# Shaping an antibody interface on a DUF5034 protein

The target, a DUF5034 domain-containing protein from Hymenobacter (possibly just one domain of it): MDHTPMNHTRKMLLLGGLLLGLPACNDCGPFKQQYIDVNEARVLTERHRPGTSVVVVGAGETVAATELRLQLLLLGPAYSAVSERAGGFAAVACEPADPQYTETVDSLRVSSRYSFDATHPAGTSLNDLIQTDNGMSSLTDLLRTPQPVGRIRNERLRLAQAPASAGPQQFRVRVHLTNGEVYIVETPVLNVTP

The starting antibody Fv, with its heavy-chain and light-chain variable domains: VH: EVQLQQSGAELVRPGALVKLSCKASGFTFTGRIMHWVKQRPEQGLELIGWILPIDSETIYDPKFQDKASITADTSSNTAYLQLSSLTSEDTAVYYCARTFNRSLNYWGQGTTLTVSS VL: DIKMTQSPSSMSASLGESVTITCKASRDVKKFLSWYQQKPWKSPKTLIYYADKLLDGVPSRFSGSGSGQDYSLTISSLESDDTATYYCLQGYTDPWTFGSGTKLELK

The two are predicted to dock like this:
Amino acid sequence: MDHTPMNHTRKMLLLGGLLLGLPACNDCGPFKQQYIDVNEARVLTERHRPGTSVVVVGAGETVAATELRLQLLLLGPAYSAVSERAGGFAAVACEPADPQYTETVDSLRVSSRYSFDATHPAGTSLNDLIQTDNGMSSLTDLLRTPQPVGRIRNERLRLAQAPASAGPQQFRVRVHLTNGEVYIVETPVLNVTP
Amino acid sequence: EVQLQQSGAELVRPGALVKLSCKASGFTFTGRIMHWVKQRPEQGLELIGWILPIDSETIYDPKFQDKASITADTSSNTAYLQLSSLTSEDTAVYYCARTFNRSLNYWGQGTTLTVSS
Amino acid sequence: DIKMTQSPSSMSASLGESVTITCKASRDVKKFLSWYQQKPWKSPKTLIYYADKLLDGVPSRFSGSGSGQDYSLTISSLESDDTATYYCLQGYTDPWTFGSGTKLELK
């Protein structure tokens, strides 16, 4: 049995530890490595403006395309297993290593129920104009290769282009995992302005 | 049980268009990536492209971009490969295959296409 | 495109011997490498996925190994039924690409 999912659609299981601490640190380990088995996806719609707090926007609200972020969340229960990788060392205090995600995303598609512009009619992929929040590559380029869930799980996505005109948008995000699992989530209907 | 049943052999003329089918059963068709694979006589295997039926996302090998069109009908659990502007180089066996963990874990029986004047 | 260099192109071996077939990828494929067996006039049959995992029902005399760019399929204790052409496939980046195949014959 591997520390990753079994041969078909089943979700599966993996450890770590530290030796060293401050003189006052008691019972610092060993820590079992925590793993997360994705069973849910969510998408939040956020407005990002320089110098202001991030705001979650809801149904019917207006947001400029340049300010809109789609926050993807991949969620699931944690479990403990024997790790093939050693845990990290914390310089200040004893603490367990962050949870690891054993699953892999092999495609991710963003679309809208409404036409976005002349080359993106309703229901078609928007991946060529969606970028990671660091802005360096399109979602199309990122997903030429499979991506670990840990790389993707809380990614903020932004529009590289505005819609052709102000109007309703309802984004659909479809995540496909290499084990064959599919997650589809939709945003509220928003009024997105150029 | 998983089954991929492909359409029967085709004999066609150069320049024609053909549509090959792959009917799936025994699994949730909409959630599984389906590939099409070409094998010319006495040659190796080439991937043409794939489709995810739930939203019809497709990816093609660039050499087939203008040759092939992959579609799926989720009401009949059937994937299709359409080949256009046929030449003798399109004479081959064509397989459909289901993907798991970025590998091809179930294969159809193959469809022989012969392009002959 | 990732190029897969598979070797040897053909080989002969005796019953009971062990043989190893190799595939080298032009880039790291992160263990997204699979092995297939094809007999004349038949569809390919999947042996190994994710570099080293046997598909259910595949005999344990087949094993896979490797990481990064270098992968191998080993067949121990060859049987007459192992006469076939073997292919590797990288499934890391689109388009996925097959190796050119290795024809295995028993002496």
């Amino acid at each position: 049995m591997d520390h990753t999912p079994m041969n078909h659609t089943r979700k599966m299981l993996l450890l770590g530890g530290l030796l060293l601490g401050l003189p006052a640190c008691n019972d610092c380990g060993p820590f079992k490595q925590q793993y997360i088995d994705v069973n849910e996806a969510r998408v939040l719609t956020e407005r990002h403006r320089p110098g202001t707090s991030v705001v979650v926007v809801g149904a019917g609200e207006t947001v400029a395309a340049t300010e809109l972020r789609l926050q993807l969340l991949l969620l699931g229960p944690a479990y403990s297993a024997v790790s093939e990788r050693a845990g990290g060392f914390a310089a200040v205090a004893c603490e367990p290593a962050d949870p690891q995600y054993t699953e892999t995303v092999d495609s991710l598609r963003v679309s809208s129920r409404y036409s976005f512009d002349a080359t993106h009619p309703a229901g078609t992929s928007l991946n060529d104009l969606i970028q990671t929040d660091n802005g360096m590559s399109s979602l199309t380029d990122l997903l030429r290769t499979p991506q670990p869930v840990g790389r993707i799980r809380n990614e903020r996505l932004r529009l590289a282009q505005a819609p052709a005109s102000a109007g309703p948008q309802q984004f659909r995000v479809r995540v496909h995992l290499t084990n064959g699992e599919v997650y589809i989530v939709e945003t509220p209907v928003l009024n997105v302005t150029p | 049980e998983v089954q991929l049943q492909q359409s029967g052999a085709e004999l066609v003329r150069p320049g024609a268009l053909v549509k090959l089918s792959c009917k799936a059963s025994g699994f949730t068709f909409t959630g599984r990536i389906m590939h099409w694979v070409k094998q010319r006589p006495e040659q190796g295997l080439e991937l043409i492209g794939w489709i995810l039926p739930i939203d019809s996302e497709t990816i093609y090998d660039p050499k087939f971009q203008d040759k092939a069109s992959i579609t799926a009908d989720t009401s009949s659990n059937t994937a299709y490969l359409q080949l256009s502007s046929l030449t003798s180089e399109d004479t081959a066996v064509y397989y459909c295959a289901r993907t798991f963990n970025r590998s091809l874990n179930y294969w159809g029986q193959g469809t022989t296409l012969t392009v002959s004047s | 495109d990732i190029k897969m260099t598979q070797s040897p192109s053909s080989m002969s071996a005796s019953l009971g011997e062990s043989v190893t077939i190799t595939c080298k990828a032009s880039r790291d494929v992160k263990k997204f490498l699979s092995w297939y067996q094809q007999k004349p006039w038949k569809s390919p049959k999947t042996l190994i996925y994710y570099a080293d995992k046997l598909l259910d029902g595949v005999p344990s005399r087949f094993s896979g190994s490797g990481s990064g760019q270098d992968y191998s399929l080993t067949i121990s204790s060859l049987e007459s039924d192992d006469t076939a052409t073997y292919y590797c496939l990288q499934g890391y980046t689109d388009p996925w690409t097959f190796g050119s195949g290795t024809k295995l014959e028993l002496k």

The site spanned strands and nearby loops of the target. The heavy-chain loops faced the target's strand residues Asp106, Ser107, Arg109, Arg174, His176 and Ile184, along with a loop carrying Thr178 and Asn179. The light-chain loops met the target's helical Arg144 and the adjoining Thr145 and Pro146. Numbering runs sequentially along each chain, not by an antibody scheme.

All structures and binding effects here were computed, and none was measured. Each design was built from and compared with the best one so far, called the reference.

## The CDR-H3 and CDR-L3 loops

The first design combined heavy-chain Arg102→Leu with light-chain Thr93→Ser, and predicted binding was greatly reduced. Arg102 had rested against the target's Asp106, Pro146 and Thr178, while Thr93 had hydrogen-bonded to the backbone of the target's Arg144. Leucine removed a charge and serine a methyl group, but the variant could not be placed reliably on the target, and neither replacement could be singled out. The starting antibody remained the reference.

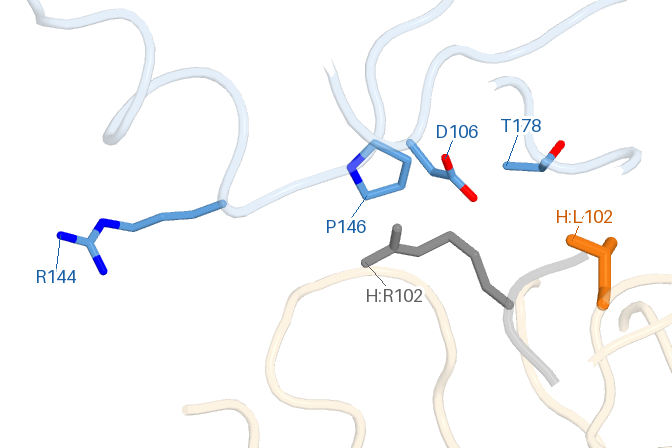
Heavy-chain Arg102→Leu overlaid on the reference pose, with the old side chain gray, the new one orange, and the target's Asp106, Arg144, Pro146 and Thr178 blue. Throughout, dashed lines are the polar contacts of just the one model drawn; a bond that most other predictions lack is treated as absent in the text.

Heavy-chain Phe100→Leu, made alone, improved predicted binding. Both side chains lay against the target's Asn179, so the contacts did not explain the gain. Perhaps a smaller, more flexible hydrophobic group settled more easily beside this polar loop. The design became the reference.

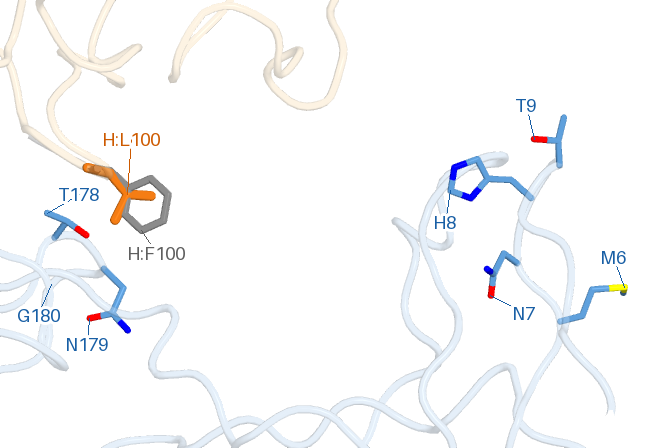
Heavy-chain Phe100→Leu near the target's Thr178, Asn179, Gly180 and Met6 through Thr9.

Pairing heavy-chain Phe29→Ile with light-chain Asp94→Ala was predicted to be very harmful. Phe29, in CDR-H1, had no lasting contact with the target, and Asp94 had by now formed a backbone-to-backbone hydrogen bond with the target's Arg144. Alanine could in principle make that bond too, yet no dependable pose emerged. A change in either loop's shape, or the loss of an acid near arginine, might have been responsible. The pair was dropped.

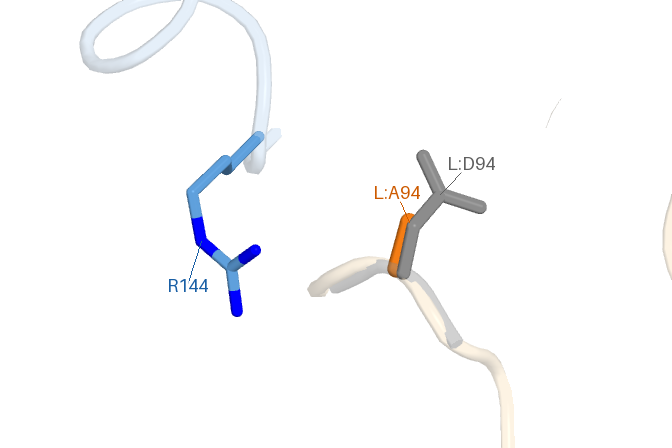
Light-chain Asp94→Ala superimposed on the reference pose beside the target's Arg144.

Predicted binding was also sharply reduced by heavy-chain Arg102→Tyr alone. In the reference, the arginine hydrogen-bonded to the backbone of the target's Asp106 and fitted against Asp106, Pro146 and Thr178. With tyrosine, the position of the antibody became uncertain. A broad, rigid ring may have been the wrong shape for the space among those residues, and Arg102 stayed.

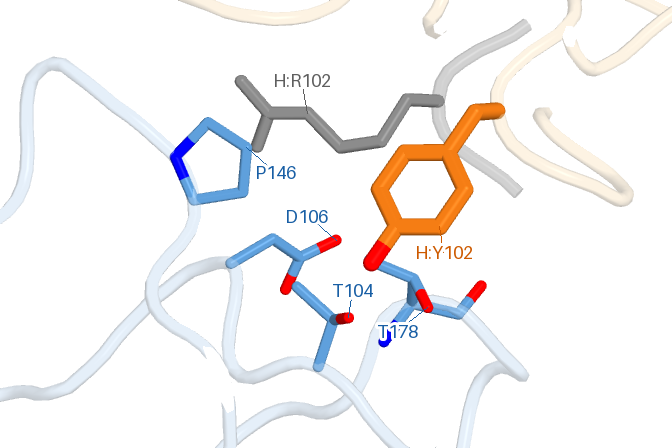
Heavy-chain Arg102→Tyr set onto the reference pose among the target's Thr104, Asp106, Pro146 and Thr178.

## The strand face around His176

Heavy-chain Gly31→Tyr and Leu52→Thr together greatly reduced predicted binding. The backbone of Gly31 had hydrogen-bonded to the target's His176, and Leu52 had covered the target's Arg174 and His176. The variant had no convincing placement. Tyrosine may have crowded the close backbone approach, or the shorter, more polar threonine may have left the strand poorly covered. Neither was kept.

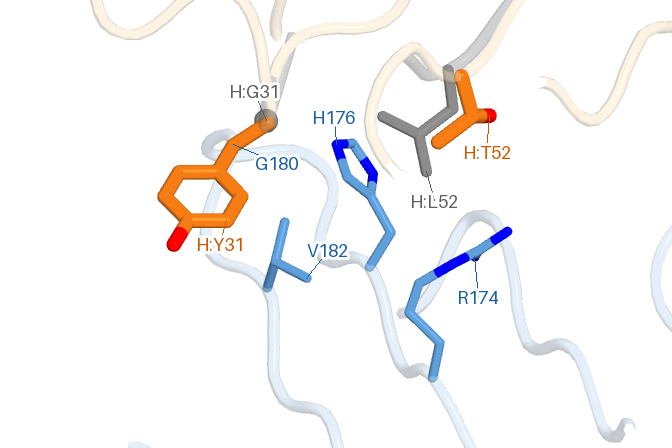
Heavy-chain Gly31→Tyr and Leu52→Thr on the reference pose, with the target's Arg174, His176, Gly180 and Val182.

The next design carried heavy-chain Phe29→Ile and Ile33→Phe with light-chain Tyr92→Phe and Asp94→Ala, a set predicted to be strongly harmful. Heavy-chain Phe33 still met the target's His176, light-chain Phe92 still met its Thr145 and Pro146, and heavy-chain Ile29 made no stable contact. However, light-chain Ala94 only grazed the target's Arg144, without the backbone bond, and heavy-chain Glu57 lost its hydrogen bond to the target's Ser107. The design was discarded. Ile29 and Ala94 had now appeared together in both of their poor outcomes, casting suspicion on the pair without separating them.

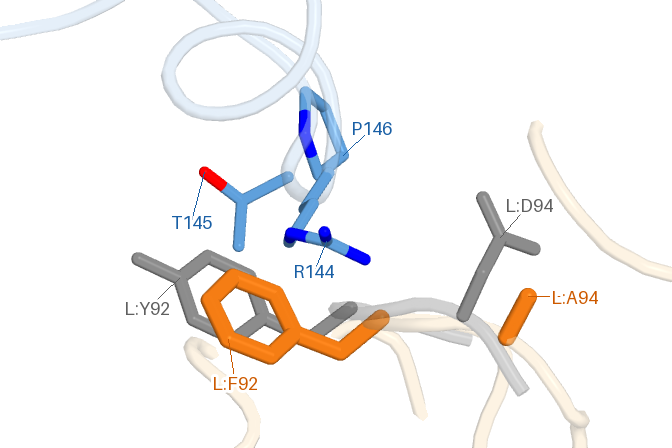
Light-chain Tyr92→Phe and Asp94→Ala beside the target's Arg144, Thr145 and Pro146.

With heavy-chain Asp55→Tyr as the only replacement, predicted binding was heavily reduced. This CDR-H2 aspartate had formed salt bridges with the target's Arg109 and Arg174, also leaning on Arg109 and hydrogen-bonding to it through its backbone. No trustworthy pose was found with tyrosine. A small acid suits a spot between positive side chains, and a bulky neutral ring probably lost that match. Asp55 was retained.

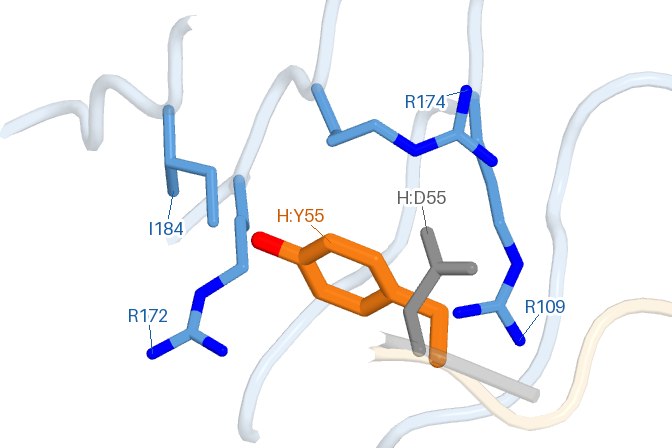
Heavy-chain Asp55→Tyr overlaid on the reference pose near the target's Arg109, Arg172, Arg174 and Ile184.

## Around Asp106 and the Thr178 loop

Heavy-chain Asn101→Gly was predicted to be highly harmful. Asn101 had joined its backbone to that of the target's Thr178 through a hydrogen bond. Glycine has the atoms needed for that bond, but the variant found no clear placement. Its extra flexibility may have loosened the CDR-H3 conformation that presented the backbone to the target. The reference kept Asn101.

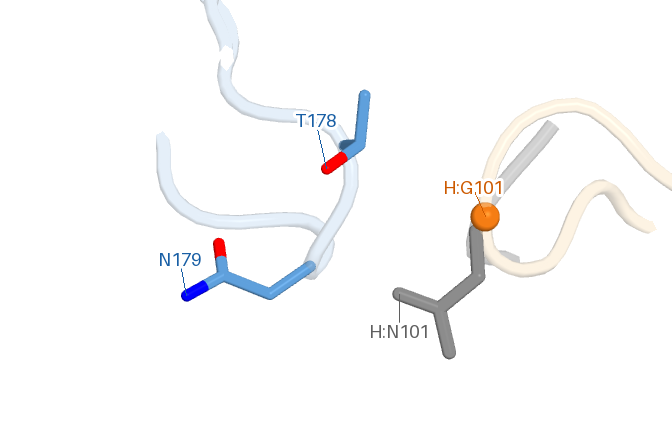
Heavy-chain Asn101→Gly superimposed on the reference pose next to the target's Thr178 and Asn179.

Combining heavy-chain Gly31→Thr and Thr99→Arg improved predicted binding. Thr31 preserved the backbone hydrogen bond to the target's His176 and added contact with its Val182, a natural partner for threonine's methyl group. Thr99 had not engaged the target consistently, whereas Arg99 reached the target's Asp106, lying against it and forming a salt bridge. Heavy-chain Glu57 lost its hydrogen bond to the target's Ser107, so that bond appeared dispensable. Either replacement or both could have supplied the gain, and both entered the new reference.

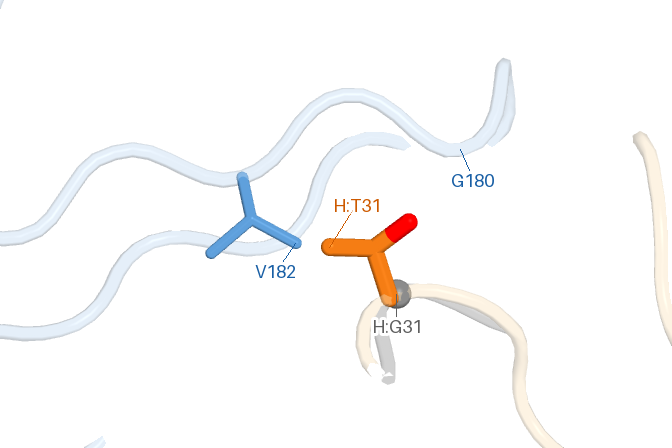
Heavy-chain Gly31→Thr with the target's Gly180 and Val182.

Heavy-chain Ile54→Phe, Leu100→Lys and Arg102→Tyr, together with light-chain Asp94→Gly, left predicted binding much reduced. Ile54 had touched the target's Ile184 and Leu100 its Asn179. Arg102 had by now added a salt bridge to the target's Asp106, while Asp94 only brushed the target's Arg144. The new complex was too uncertain to read. Tyr102 was a plausible cause, given its earlier result alone, though the other replacements could have contributed. None was carried forward.

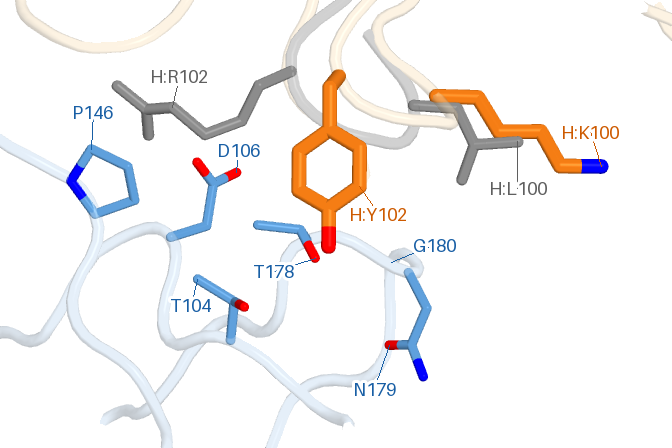
Heavy-chain Arg102→Tyr and Leu100→Lys on the reference pose, with the target's Thr104, Asp106, Pro146, Thr178, Asn179 and Gly180.

A design with heavy-chain Thr31→Arg, Arg99→Leu, Leu100→Ile and Asn101→Arg was predicted to be very harmful as well. In the reference, these positions had engaged the target's His176 and Val182, Asp106, Asn179 and Thr178, respectively. Leucine could not reproduce the salt bridge of Arg99, and the incoming arginines put long side chains where the backbone had approached the target closely. These were only possible explanations, since no reliable pose resulted. The reference stood.

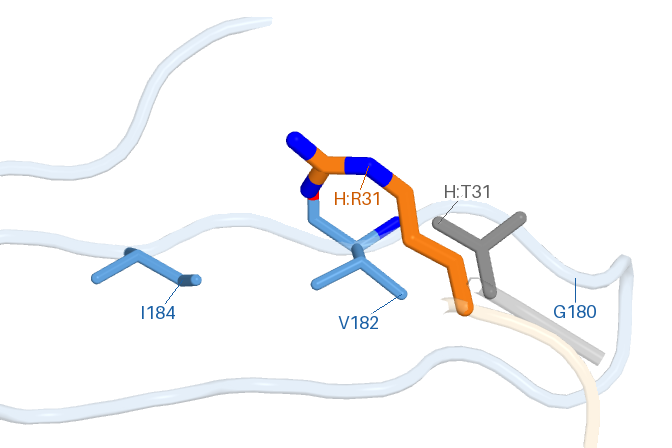
Heavy-chain Thr31→Arg set onto the reference pose beside the target's Gly180, Val182 and Ile184.

## The arginine patch and the Arg144–Pro146 segment

Heavy-chain Glu57→Asp left predicted binding essentially unchanged. The shorter acid kept the salt bridge to the target's Arg174 and also came to rest on its Arg109. Charge seemed to matter more here than side-chain length. With no clear advantage, the replacement was not adopted.

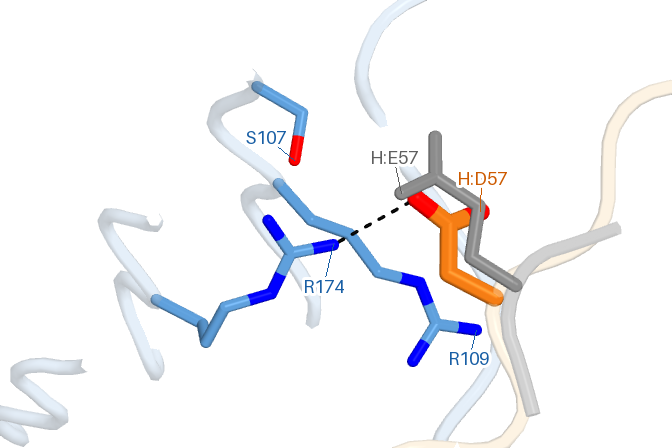
Heavy-chain Glu57→Asp among the target's Ser107, Arg109 and Arg174.

Predicted binding was severely reduced when heavy-chain Asp55→Tyr, Asn101→His and Arg102→Lys were combined with light-chain Tyr92→Asp. The original residues had held the target's Arg109 and Arg174, its Thr178 backbone, its Asp106, and its Thr145 and Pro146, respectively. The variant could not be positioned with confidence. Tyr55 had already been predicted to be harmful alone, and Asp92 put a charge where a ring had covered proline, but the individual effects were unresolved. This design was set aside.

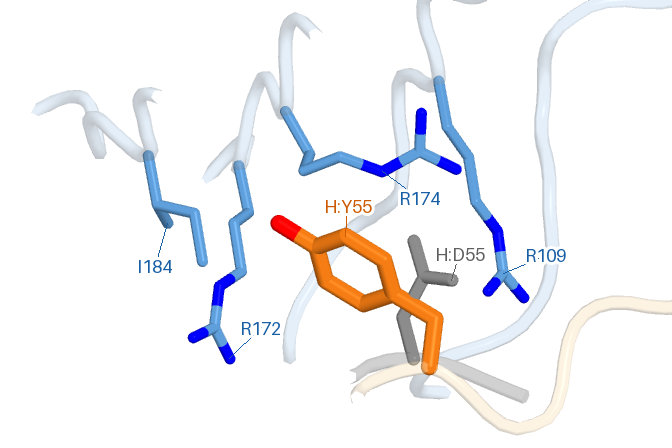
Heavy-chain Asp55→Tyr overlaid on the reference pose, facing the target's Arg109, Arg172, Arg174 and Ile184.

Heavy-chain Ile33→Met and Asn101→Asp with light-chain Thr93→Val and Asp94→Trp were predicted to be harmless overall. Met33 still lay on the target's His176, and Asp101 kept the backbone bond to its Thr178. Val93 traded a hydrogen bond to the target's Arg144 for contact with Thr145, while the backbone of Trp94 hydrogen-bonded to Arg144. Elsewhere, heavy-chain Asp55 let go of the target's Arg109 as heavy-chain Glu57 moved against it. Gains and losses may have cancelled, and the reference stayed as it was.

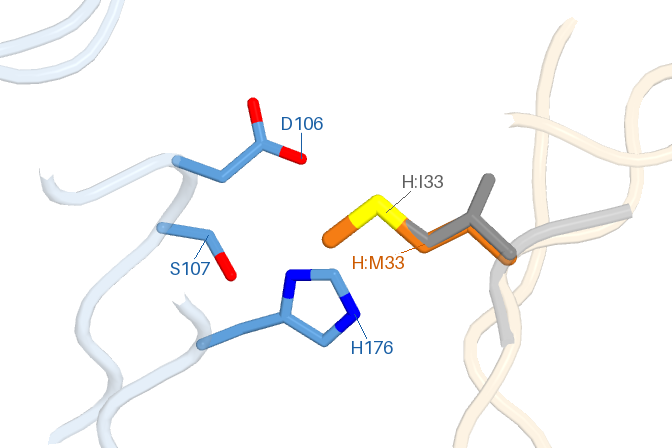
Heavy-chain Ile33→Met near the target's Asp106, Ser107 and His176.

Heavy-chain Glu57→Asp and Arg102→Leu with light-chain Thr93→Leu and Asp94→Glu improved predicted binding, giving a new reference. Asp57 rested on the target's Arg109 and formed salt bridges with both Arg109 and Arg174. Leu102 gave up arginine's polar bonds but still fitted against the target's Asp106, Pro146 and Thr178. Leu93 exchanged threonine's hydrogen bond for packing on the target's Arg144 and Thr145, and Glu94 lay along Arg144, hydrogen-bonding to it through its own backbone. Heavy-chain Asp55 and Arg99 lost some close contact but kept their salt bridges.

No single replacement could take the credit. Leu102 had also been in the very first design, so its effect seemed to depend on its company. One possibility is that heavy-chain Arg99 now balanced the target's Asp106, freeing position 102 to be nonpolar.

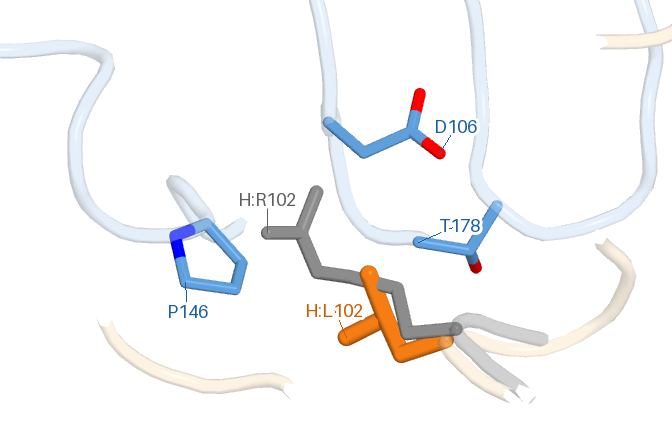
Heavy-chain Arg102→Leu against the target's Asp106, Pro146 and Thr178.

After light-chain Tyr92→Phe, predicted binding was about unchanged. Both rings covered the target's Thr145 and Pro146, suggesting that the aromatic surface did the work and the hydroxyl added little. The reference kept Tyr92.

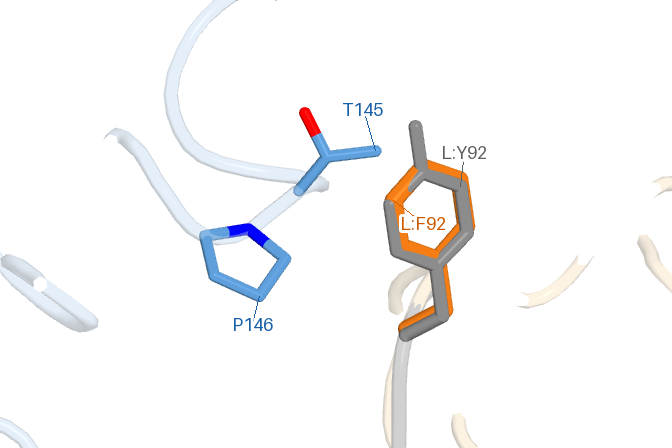
Light-chain Tyr92→Phe beside the target's Thr145 and Pro146.

## The whole interface

The best design carried heavy-chain Gly31→Thr, Glu57→Asp, Thr99→Arg, Phe100→Leu and Arg102→Leu, plus light-chain Thr93→Leu and Asp94→Glu. Its predicted binding was greatly improved over the start, and its interface was modelled with confidence.

Its sequence was: VH: EVQLQQSGAELVRPGALVKLSCKASGFTFTTRIMHWVKQRPEQGLELIGWILPIDSDTIYDPKFQDKASITADTSSNTAYLQLSSLTSEDTAVYYCARRLNLSLNYWGQGTTLTVSS VL: DIKMTQSPSSMSASLGESVTITCKASRDVKKFLSWYQQKPWKSPKTLIYYADKLLDGVPSRFSGSGSGQDYSLTISSLESDDTATYYCLQGYLEPWTFGSGTKLELK

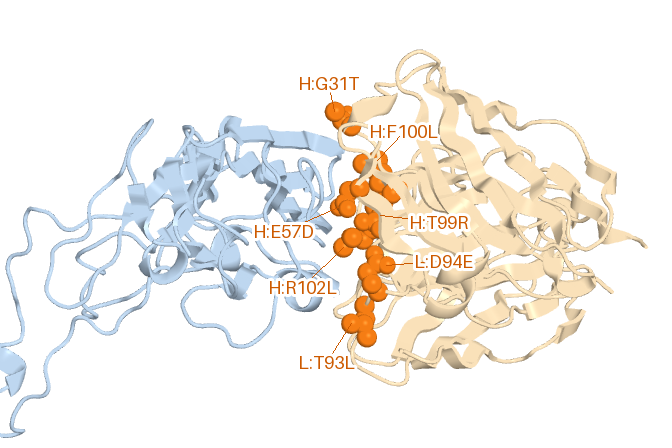
The whole final complex, with the target pale blue, the antibody pale orange and the side chains that differ from the start as orange spheres.

The predictions favored matching the target's strand charges, with acids at heavy-chain 55 and 57 facing Arg109 and Arg174, and arginine at heavy-chain 99 facing Asp106. Around these pairs they favored modest, largely nonpolar side chains. Heavy-chain Thr31 and Ile54 met the target's Val182, Ile33 and Leu52 covered its His176, and Leu100 lay on its Asn179. Heavy-chain Leu102 suited the space by the target's Pro146 and Thr178, though only in a design that also had Arg99 and other changes.

Backbone hydrogen bonds from heavy-chain 31 and 101 and light-chain 94 completed the modelled interface, with asparagine or aspartate accepted at heavy-chain 101. On the light-chain side, the predictions favored an aromatic ring at 92 over the target's Pro146, and Leu93 with Glu94 along its Arg144. The clearest things to avoid, each predicted to be very harmful alone, were tyrosine at heavy-chain 55 or 102 and glycine at heavy-chain 101.